# Mutational analysis of a minibinder against rubrerythrin

The target was rubrerythrin from Acidobacteriaceae.

Target sequence: MNEQTIKNLSTAMHGEAFAYAKYLLFAEHARQNGNTKVADLFESTAKTERFEHFSEEAQLAGLVGSDSDNLKDAIEGESYETETMYREFAQQAKQAGDLEAAKRFEEIRLDEAKHRDAFNAVLNELKK

Starting binder sequence: SREERRREAGRAAGRVFAREAEELRRYVRELLRAPIGSPELEEAKDRVLEHLDFLRTLARLFGGANSNLYRMLAEVDAEVMSALQEVAARAR

Predicted starting complex, target first:
Amino acid sequence: MNEQTIKNLSTAMHGEAFAYAKYLLFAEHARQNGNTKVADLFESTAKTERFEHFSEEAQLAGLVGSDSDNLKDAIEGESYETETMYREFAQQAKQAGDLEAAKRFEEIRLDEAKHRDAFNAVLNELKK
Amino acid sequence: SREERRREAGRAAGRVFAREAEELRRYVRELLRAPIGSPELEEAKDRVLEHLDFLRTLARLFGGANSNLYRMLAEVDAEVMSALQEVAARAR
Repeated sequence: MNEQTIKNLSTAMHGEAFAYAKYLLFAEHARQNGNTKVADLFESTAKTERFEHFSEEAQLAGLVGSDSDNLKDAIEGESYETETMYREFAQQAKQAGDLEAAKRFEEIRLDEAKHRDAFNAVLNELKK
Repeated sequence: SREERRREAGRAAGRVFAREAEELRRYVRELLRAPIGSPELEEAKDRVLEHLDFLRTLARLFGGANSNLYRMLAEVDAEVMSALQEVAARAR
């Protein structure tokens, strides 16, 4: 795959994943407000358009492997986020005086560590 | 086959990662050289963070097909953090 195509695919998949999550949040808000037509449209668009586009693009990227490969991928991603990214984000937010954000980043970091440990336990059971 | 296509995508992503990381490291050197409070410092910082964010995206999407990407990302991230801490210390 050409390098520019790799970059463009990465941008497209990131955008689809973000829009998917965003539209589900908008649907939840609209449903809480009783705007059922709005909620249904956001939910339908997220599930039938954004996820389908992401899945087609994921085939080009080779995102989904075997269950063992996918568990290893998730462990590596959660490990990076736990040990590096969210730790840095929490430290930077604290140094800037953004204490609520710092606390939230640290809470997410600890949750990612729990996910990592759960994925690793299941991976070890598959290896047996 | 799907597995061959997956491995090819992982190798291609590895090449993109390496070139992007080299560009990021060029901006890290500019960040470390730029005078405190200069527009050059702010531009270099912006470029470093944009490239780092793109490298995160690559690892998230292709890390399953290329297991080296997350390891390389952690290394580059540590280099960026070290450089930003040096700049912050100089600004005090």

All structures and binding effects were predicted rather than measured, and experiments might show otherwise.

1. The variant p.Arg15Gln/p.Tyr70Phe was rated about level with the starting design, which remained the template. In binder helix 3, Phe70 lay against target Glu76, Gly77 and Tyr80 just as tyrosine had, suggesting that the ring mattered more than its hydroxyl. In helix 1, Arg15 had only grazed target Glu3, and glutamine made no lasting contact.

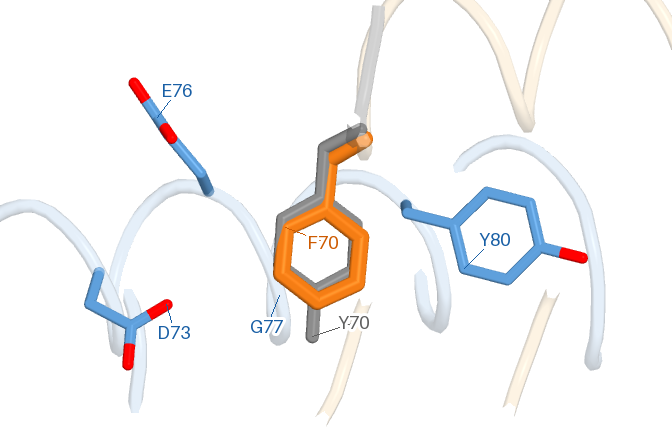
The p.Tyr70Phe site, with the old side chain in gray, the new one in orange, and target Asp73, Glu76, Gly77 and Tyr80 in blue. Throughout, dashed lines are the polar contacts of just the one model drawn; some don't hold up in repeat predictions, and the text doesn't count them.

2. The mutation p.Met81Phe was favored by the calculation. Met81, in binder helix 3, had rested on target Glu88 and Gln92; phenylalanine kept both and also reached Gln91. A broad, rigid ring probably covered the methylene groups of these polar side chains better than a flexible thioether did. This variant became the template.

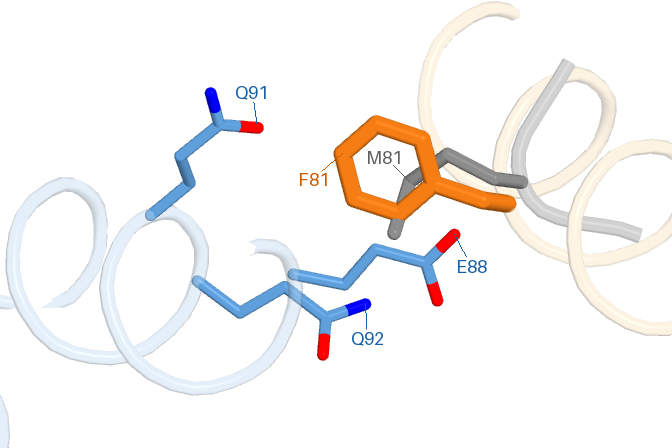
The p.Met81Phe site beside target Glu88, Gln91 and Gln92.

3. The pair p.Ala12Leu/p.Ala88Leu was favored, and both mutations were carried forward. In binder helix 1, Leu12 kept alanine's contact with target Ile6 and added Met1. In helix 3, Leu88 reached target Gln95, where alanine had found no stable partner. Binder Arg6 also gained packing against target Gly65. The longer side chains plausibly buried more surface, but neither was tested alone.

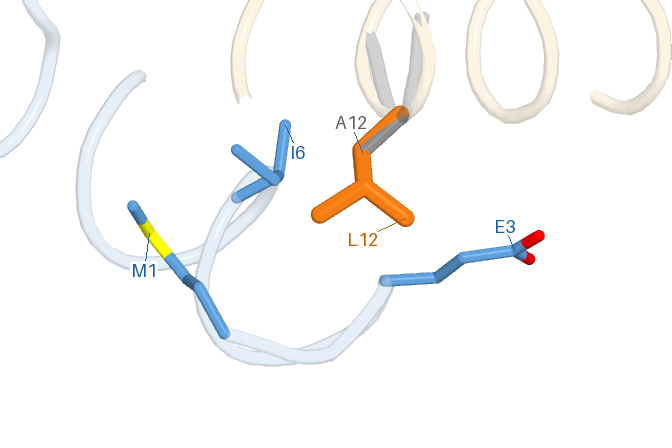
The p.Ala12Leu site with target Met1, Glu3 and Ile6.

4. The variant p.Arg6Tyr/p.Phe54Tyr/p.Leu84Ile was strongly disfavored and was discarded. Arg6, in binder helix 1, had formed a salt bridge with target Asp69, hydrogen-bonded to the Gly62 backbone and lain across Gly62 and Gly65. Tyrosine kept only the Gly62 packing. In helix 2, binder Tyr54 retained target Lys7 but lost Ser10, while position 84 brushed target Gln92 before and after. Binder Val16 also lost target Ile6. Removing arginine's polar bonds was a likely cost, though not a separable one.

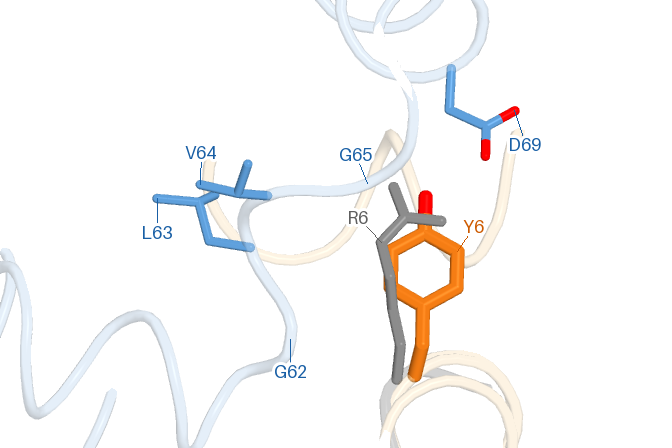
The p.Arg6Tyr site alongside target Gly62, Gly65 and Asp69.

5. With p.Phe54Asp/p.Arg56Tyr, the design was heavily disfavored, and the template stood. In binder helix 2, Phe54 had covered target Lys7 and Ser10, while Arg56 had hydrogen-bonded to target Tyr80 and rested against Tyr80, Met85 and Phe89. The variant could not be placed reliably on the target, so its contacts were unknown. A small carboxylate would be expected to replace a phenyl ring poorly, and tyrosine lacks arginine's flexibility and charge.

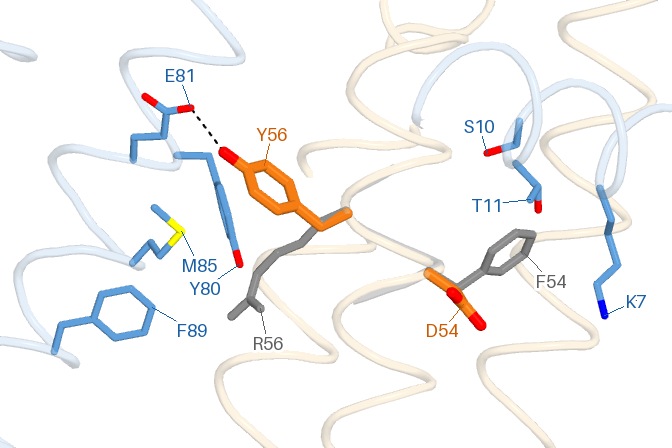
The p.Phe54Asp/p.Arg56Tyr sites with target Lys7, Ser10, Tyr80, Met85 and Phe89.

6. The combination p.Glu8Thr/p.Glu20Pro/p.Leu58Gln was strongly disfavored by the calculation and was dropped. Binder Glu8 had made no stable contact, Glu20 had paired with target Lys7, and Leu58 had lightly touched target Ile6 and Ser10. No dependable complex emerged. Besides removing a salt bridge, proline may have distorted helix 1, and a polar glutamine may have unsettled the packing around helix 2.

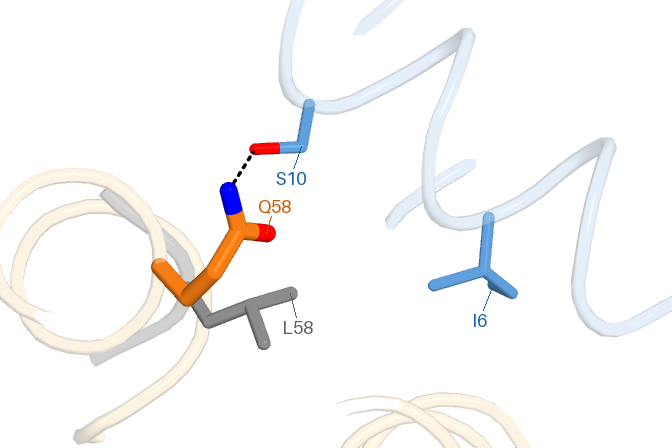
The p.Leu58Gln site near target Ile6 and Ser10.

7. The variant p.Arg60Tyr/p.Gly64His/p.Leu73Tyr was disfavored by a wide margin, leaving the template unchanged. In binder helix 2, Arg60 had formed a salt bridge with target Glu81, and the Gly64 backbone had hydrogen-bonded to target Asp73. In helix 3, binder Leu73 had leaned on target Tyr80. The new binding geometry was uncertain, but the lost charge and crowding by the added rings were both plausible causes.

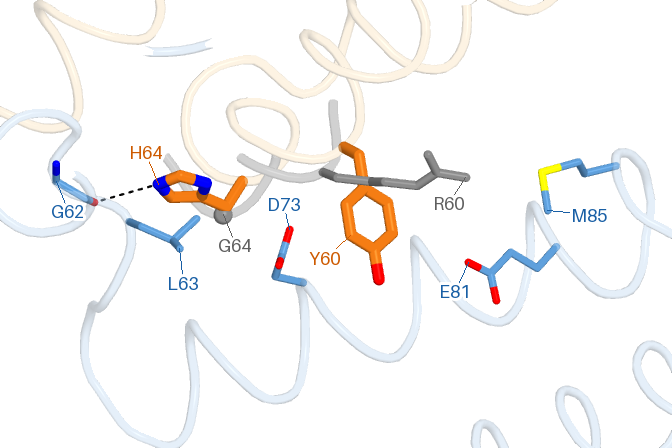
The p.Arg60Tyr/p.Gly64His sites with target Gly62, Leu63, Asp73, Glu81 and Met85.

8. The pair p.Leu61Ile/p.Leu73Phe was strongly disfavored and was set aside. Contacts at the mutated sites did not explain this: binder Ile61, in helix 2, still met target Ser10 and Met13, and Phe73 still met target Tyr80. Elsewhere, binder Arg56 lost target Met85 and Phe89, and binder Arg6 lost target Gly65. Since positions 56 and 73 both bordered target Tyr80, the larger ring may have displaced Arg56.

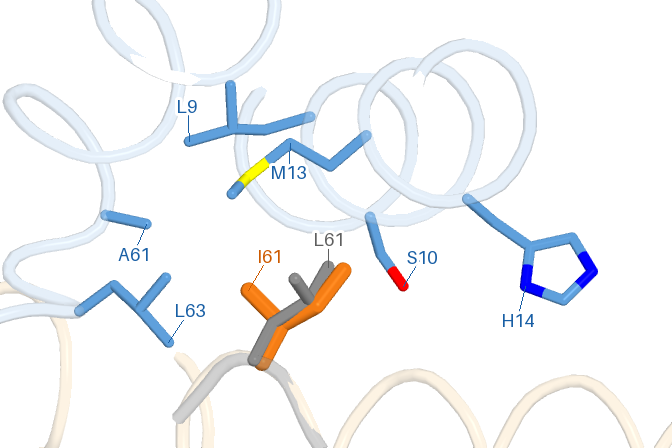
The p.Leu61Ile site among target Leu9, Ser10, Met13 and His14.

9. The mutations p.Arg11Glu/p.Ser67Pro/p.Phe81Leu were together heavily disfavored, and none was kept. Binder Leu81 held target Glu88 but gave up Gln91 and Gln92, and the hydrogen bond from binder Gln85 to target Gln95 disappeared. Position 11 had no lasting contact in either form, and proline at loop position 67 removed only a faint touch on target Glu76. Loss of the ring at 81 was the most visible explanation, although the other changes could have contributed.

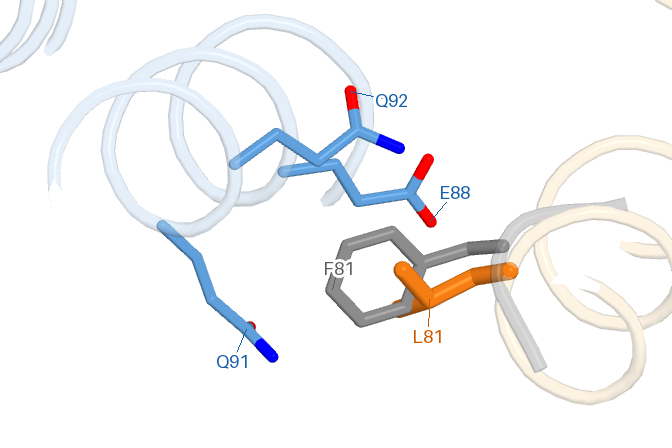
The p.Phe81Leu site facing target Glu88, Gln91 and Gln92.

10. The variant p.Glu8Phe/p.Asp77Ile was strongly disfavored, so the template was retained. Binder Glu8 had lacked a stable partner, whereas Asp77, in helix 3, had hydrogen-bonded to target Tyr80 and packed against Tyr80 and Thr84. Asp77 also lay near the like charge of target Glu88. Isoleucine would remove that repulsion along with the hydrogen bond, which may have been worth more, but no trustworthy complex was obtained to check this.

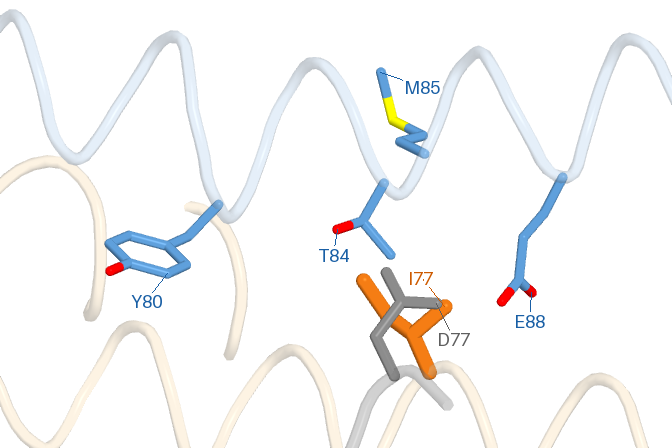
The p.Asp77Ile site with target Tyr80, Thr84, Met85 and Glu88.

11. The pair p.Arg2Glu/p.Arg6Asn was disfavored by the calculation and was not adopted. Binder Glu2 lost arginine's hydrogen bond to the target Val64 backbone. Asn6 merely skimmed target Gly62, without the backbone bond, Gly65 packing or Asp69 salt bridge. New packing between binder Arg19 and target Glu3 did not compensate. As in variant 4, this target loop appeared to prefer long, cationic hydrogen-bond donors.

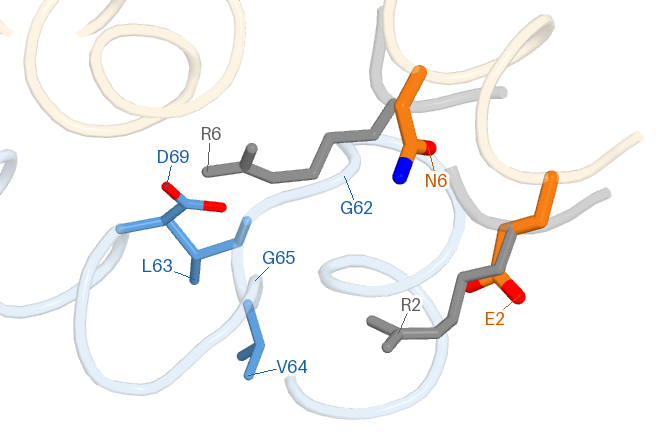
The p.Arg2Glu/p.Arg6Asn sites beside target Gly62, Val64, Gly65 and Asp69.

12. The combination p.Leu12Glu/p.Val16Met/p.Arg56His was sharply disfavored and was discarded. In the template, binder Leu12 had covered target Met1 and Ile6, and Val16 had sat against target Glu3, Ile6 and Lys7. The variant's own placement was unreliable. Glutamate would bring a charge to a nonpolar patch, and histidine was probably too short to reproduce the contacts of binder Arg56 with target Tyr80, Met85 and Phe89.

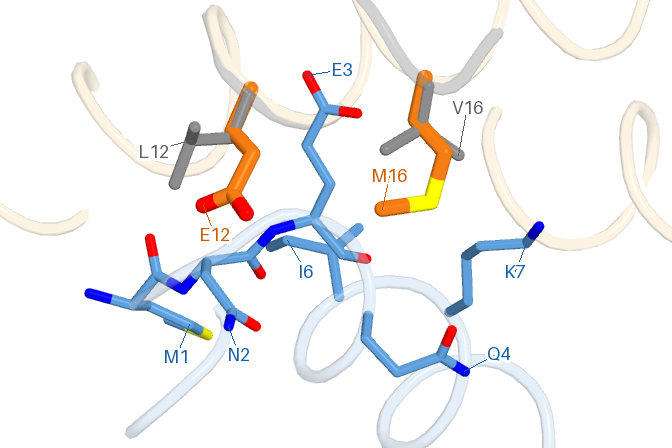
The p.Leu12Glu/p.Val16Met sites, with the variant superimposed on the template's pose, near target Met1, Glu3, Ile6 and Lys7.

13. The mutation p.Phe81Lys was strongly disfavored, and phenylalanine stayed. Binder Lys81 touched target Glu88 but lost Gln91 and Gln92, and binder Gln85 again lost its hydrogen bond to target Gln95. No salt bridge appeared, despite the neighboring carboxylate. Together with variants 2 and 9, this single change suggested that the site rewarded aromatic coverage more than complementary charge.

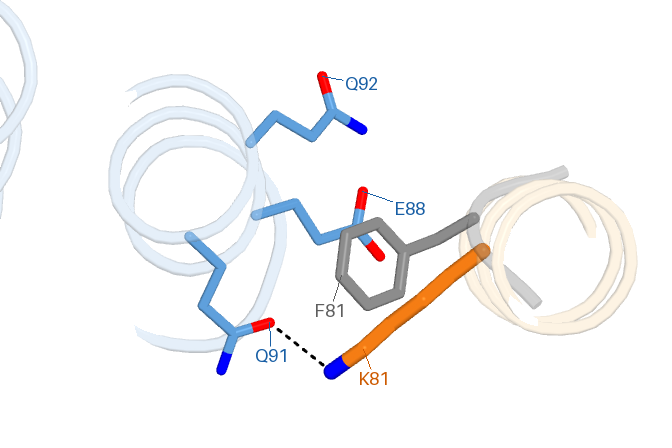
The p.Phe81Lys site against target Glu88, Gln91 and Gln92.

14. The mutation p.Val16Leu was neither favored nor disfavored, and the template kept valine. In binder helix 1, leucine held target Ile6 and Lys7 but lost Glu3, while binder Arg6 slipped off target Gly65. The position seemed to tolerate a larger aliphatic group without profiting from it.

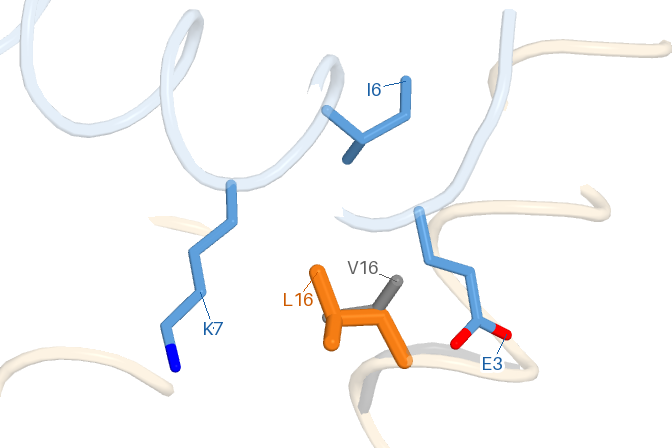
The p.Val16Leu site with target Glu3, Ile6 and Lys7.

15. The variant p.Ala9Arg/p.Leu61Phe/p.Ala78Ser was favored by the calculation and became the template. In binder helix 1, Ala9 had scarcely reached target Ala61; arginine packed against target Met1 and Ala61 and hydrogen-bonded to the Leu60 backbone. Binder Phe61 kept target Met13 and exchanged Ser10 for the rings of target His14 and Phe54. Ser78, in helix 3, only grazed target Thr84 and Glu88, and binder Gln85 gained a hydrogen bond to target Gln91. Any of these changes might have helped, and none was isolated.

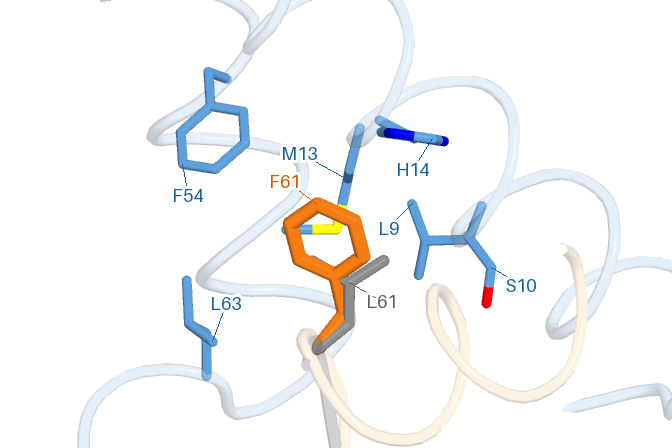
The p.Leu61Phe site among target Ser10, Met13, His14 and Phe54.

16. The variant p.Arg9Ile/p.Val16Met/p.Phe61Ile came out about even with the template and did not replace it. Binder Ile9 kept only target Ala61, Met16 matched valine's contacts, and Ile61 met target Ser10 and Met13 without reaching the aromatic residues. Binder Arg6 and Leu12 lost target Gly65 and Met1, respectively, and binder Arg15 lost a salt bridge to target Glu3. The contacts did not explain why these losses cost so little. Tolerance of Ile61 and Met16 here pointed toward the accompanying mutations in variants 8 and 12, although the backgrounds differed.

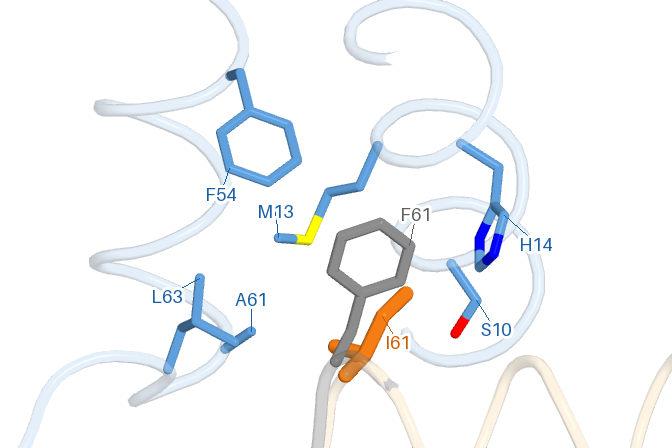
The p.Phe61Ile site with target Ser10, Met13, His14 and Phe54.

The best design overall was variant 15, which carried p.Ala9Arg/p.Ala12Leu/p.Leu61Phe/p.Ala78Ser/p.Met81Phe/p.Ala88Leu. The calculation strongly favored it over the starting design, and its interface was predicted with confidence.

Final binder sequence: SREERRRERGRLAGRVFAREAEELRRYVRELLRAPIGSPELEEAKDRVLEHLDFLRTLARFFGGANSNLYRMLAEVDSEVFSALQEVLARAR

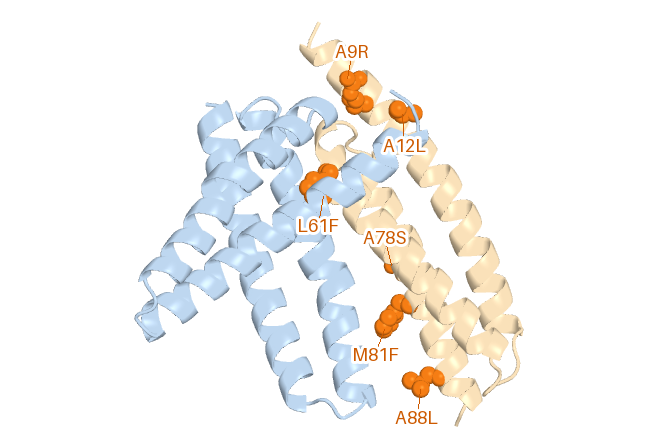
The whole final complex, with the target in pale blue, the binder in pale orange, and side chains that differ from the start as orange spheres.

Against this target, the predictions favored broad nonpolar packing combined with specific polar bonds. The clearest preference was for phenylalanine at binder position 81, across target Glu88, Gln91 and Gln92. Around target Ile6, the preferred binder offered Leu12, Phe62 and a nonpolar residue at 16, where valine, leucine and methionine all appeared acceptable. Position 61 presented a hydrophobic side chain to target Met13. Phe61 and Arg9 belonged to a favored combination, but neither seemed indispensable.

Among polar contacts, the predictions favored keeping binder Arg6 at the target Gly62 backbone and Asp69, binder Arg56 and Asp77 around target Tyr80, and the salt bridges from binder Glu20 and Arg60 to target Lys7 and Glu81. Binder Phe54, Gly64 and Leu73 were also best left in place, while either tyrosine or phenylalanine served at 70.

The predictions argued most directly against lysine at binder position 81. On the weaker evidence of combined mutations, they also discouraged leucine there, replacement of the arginines at 6, 56 and 60, acidic residues at 12 or 54, a nonpolar residue at 77, bulky rings at 64 or 73, and proline within helix 1.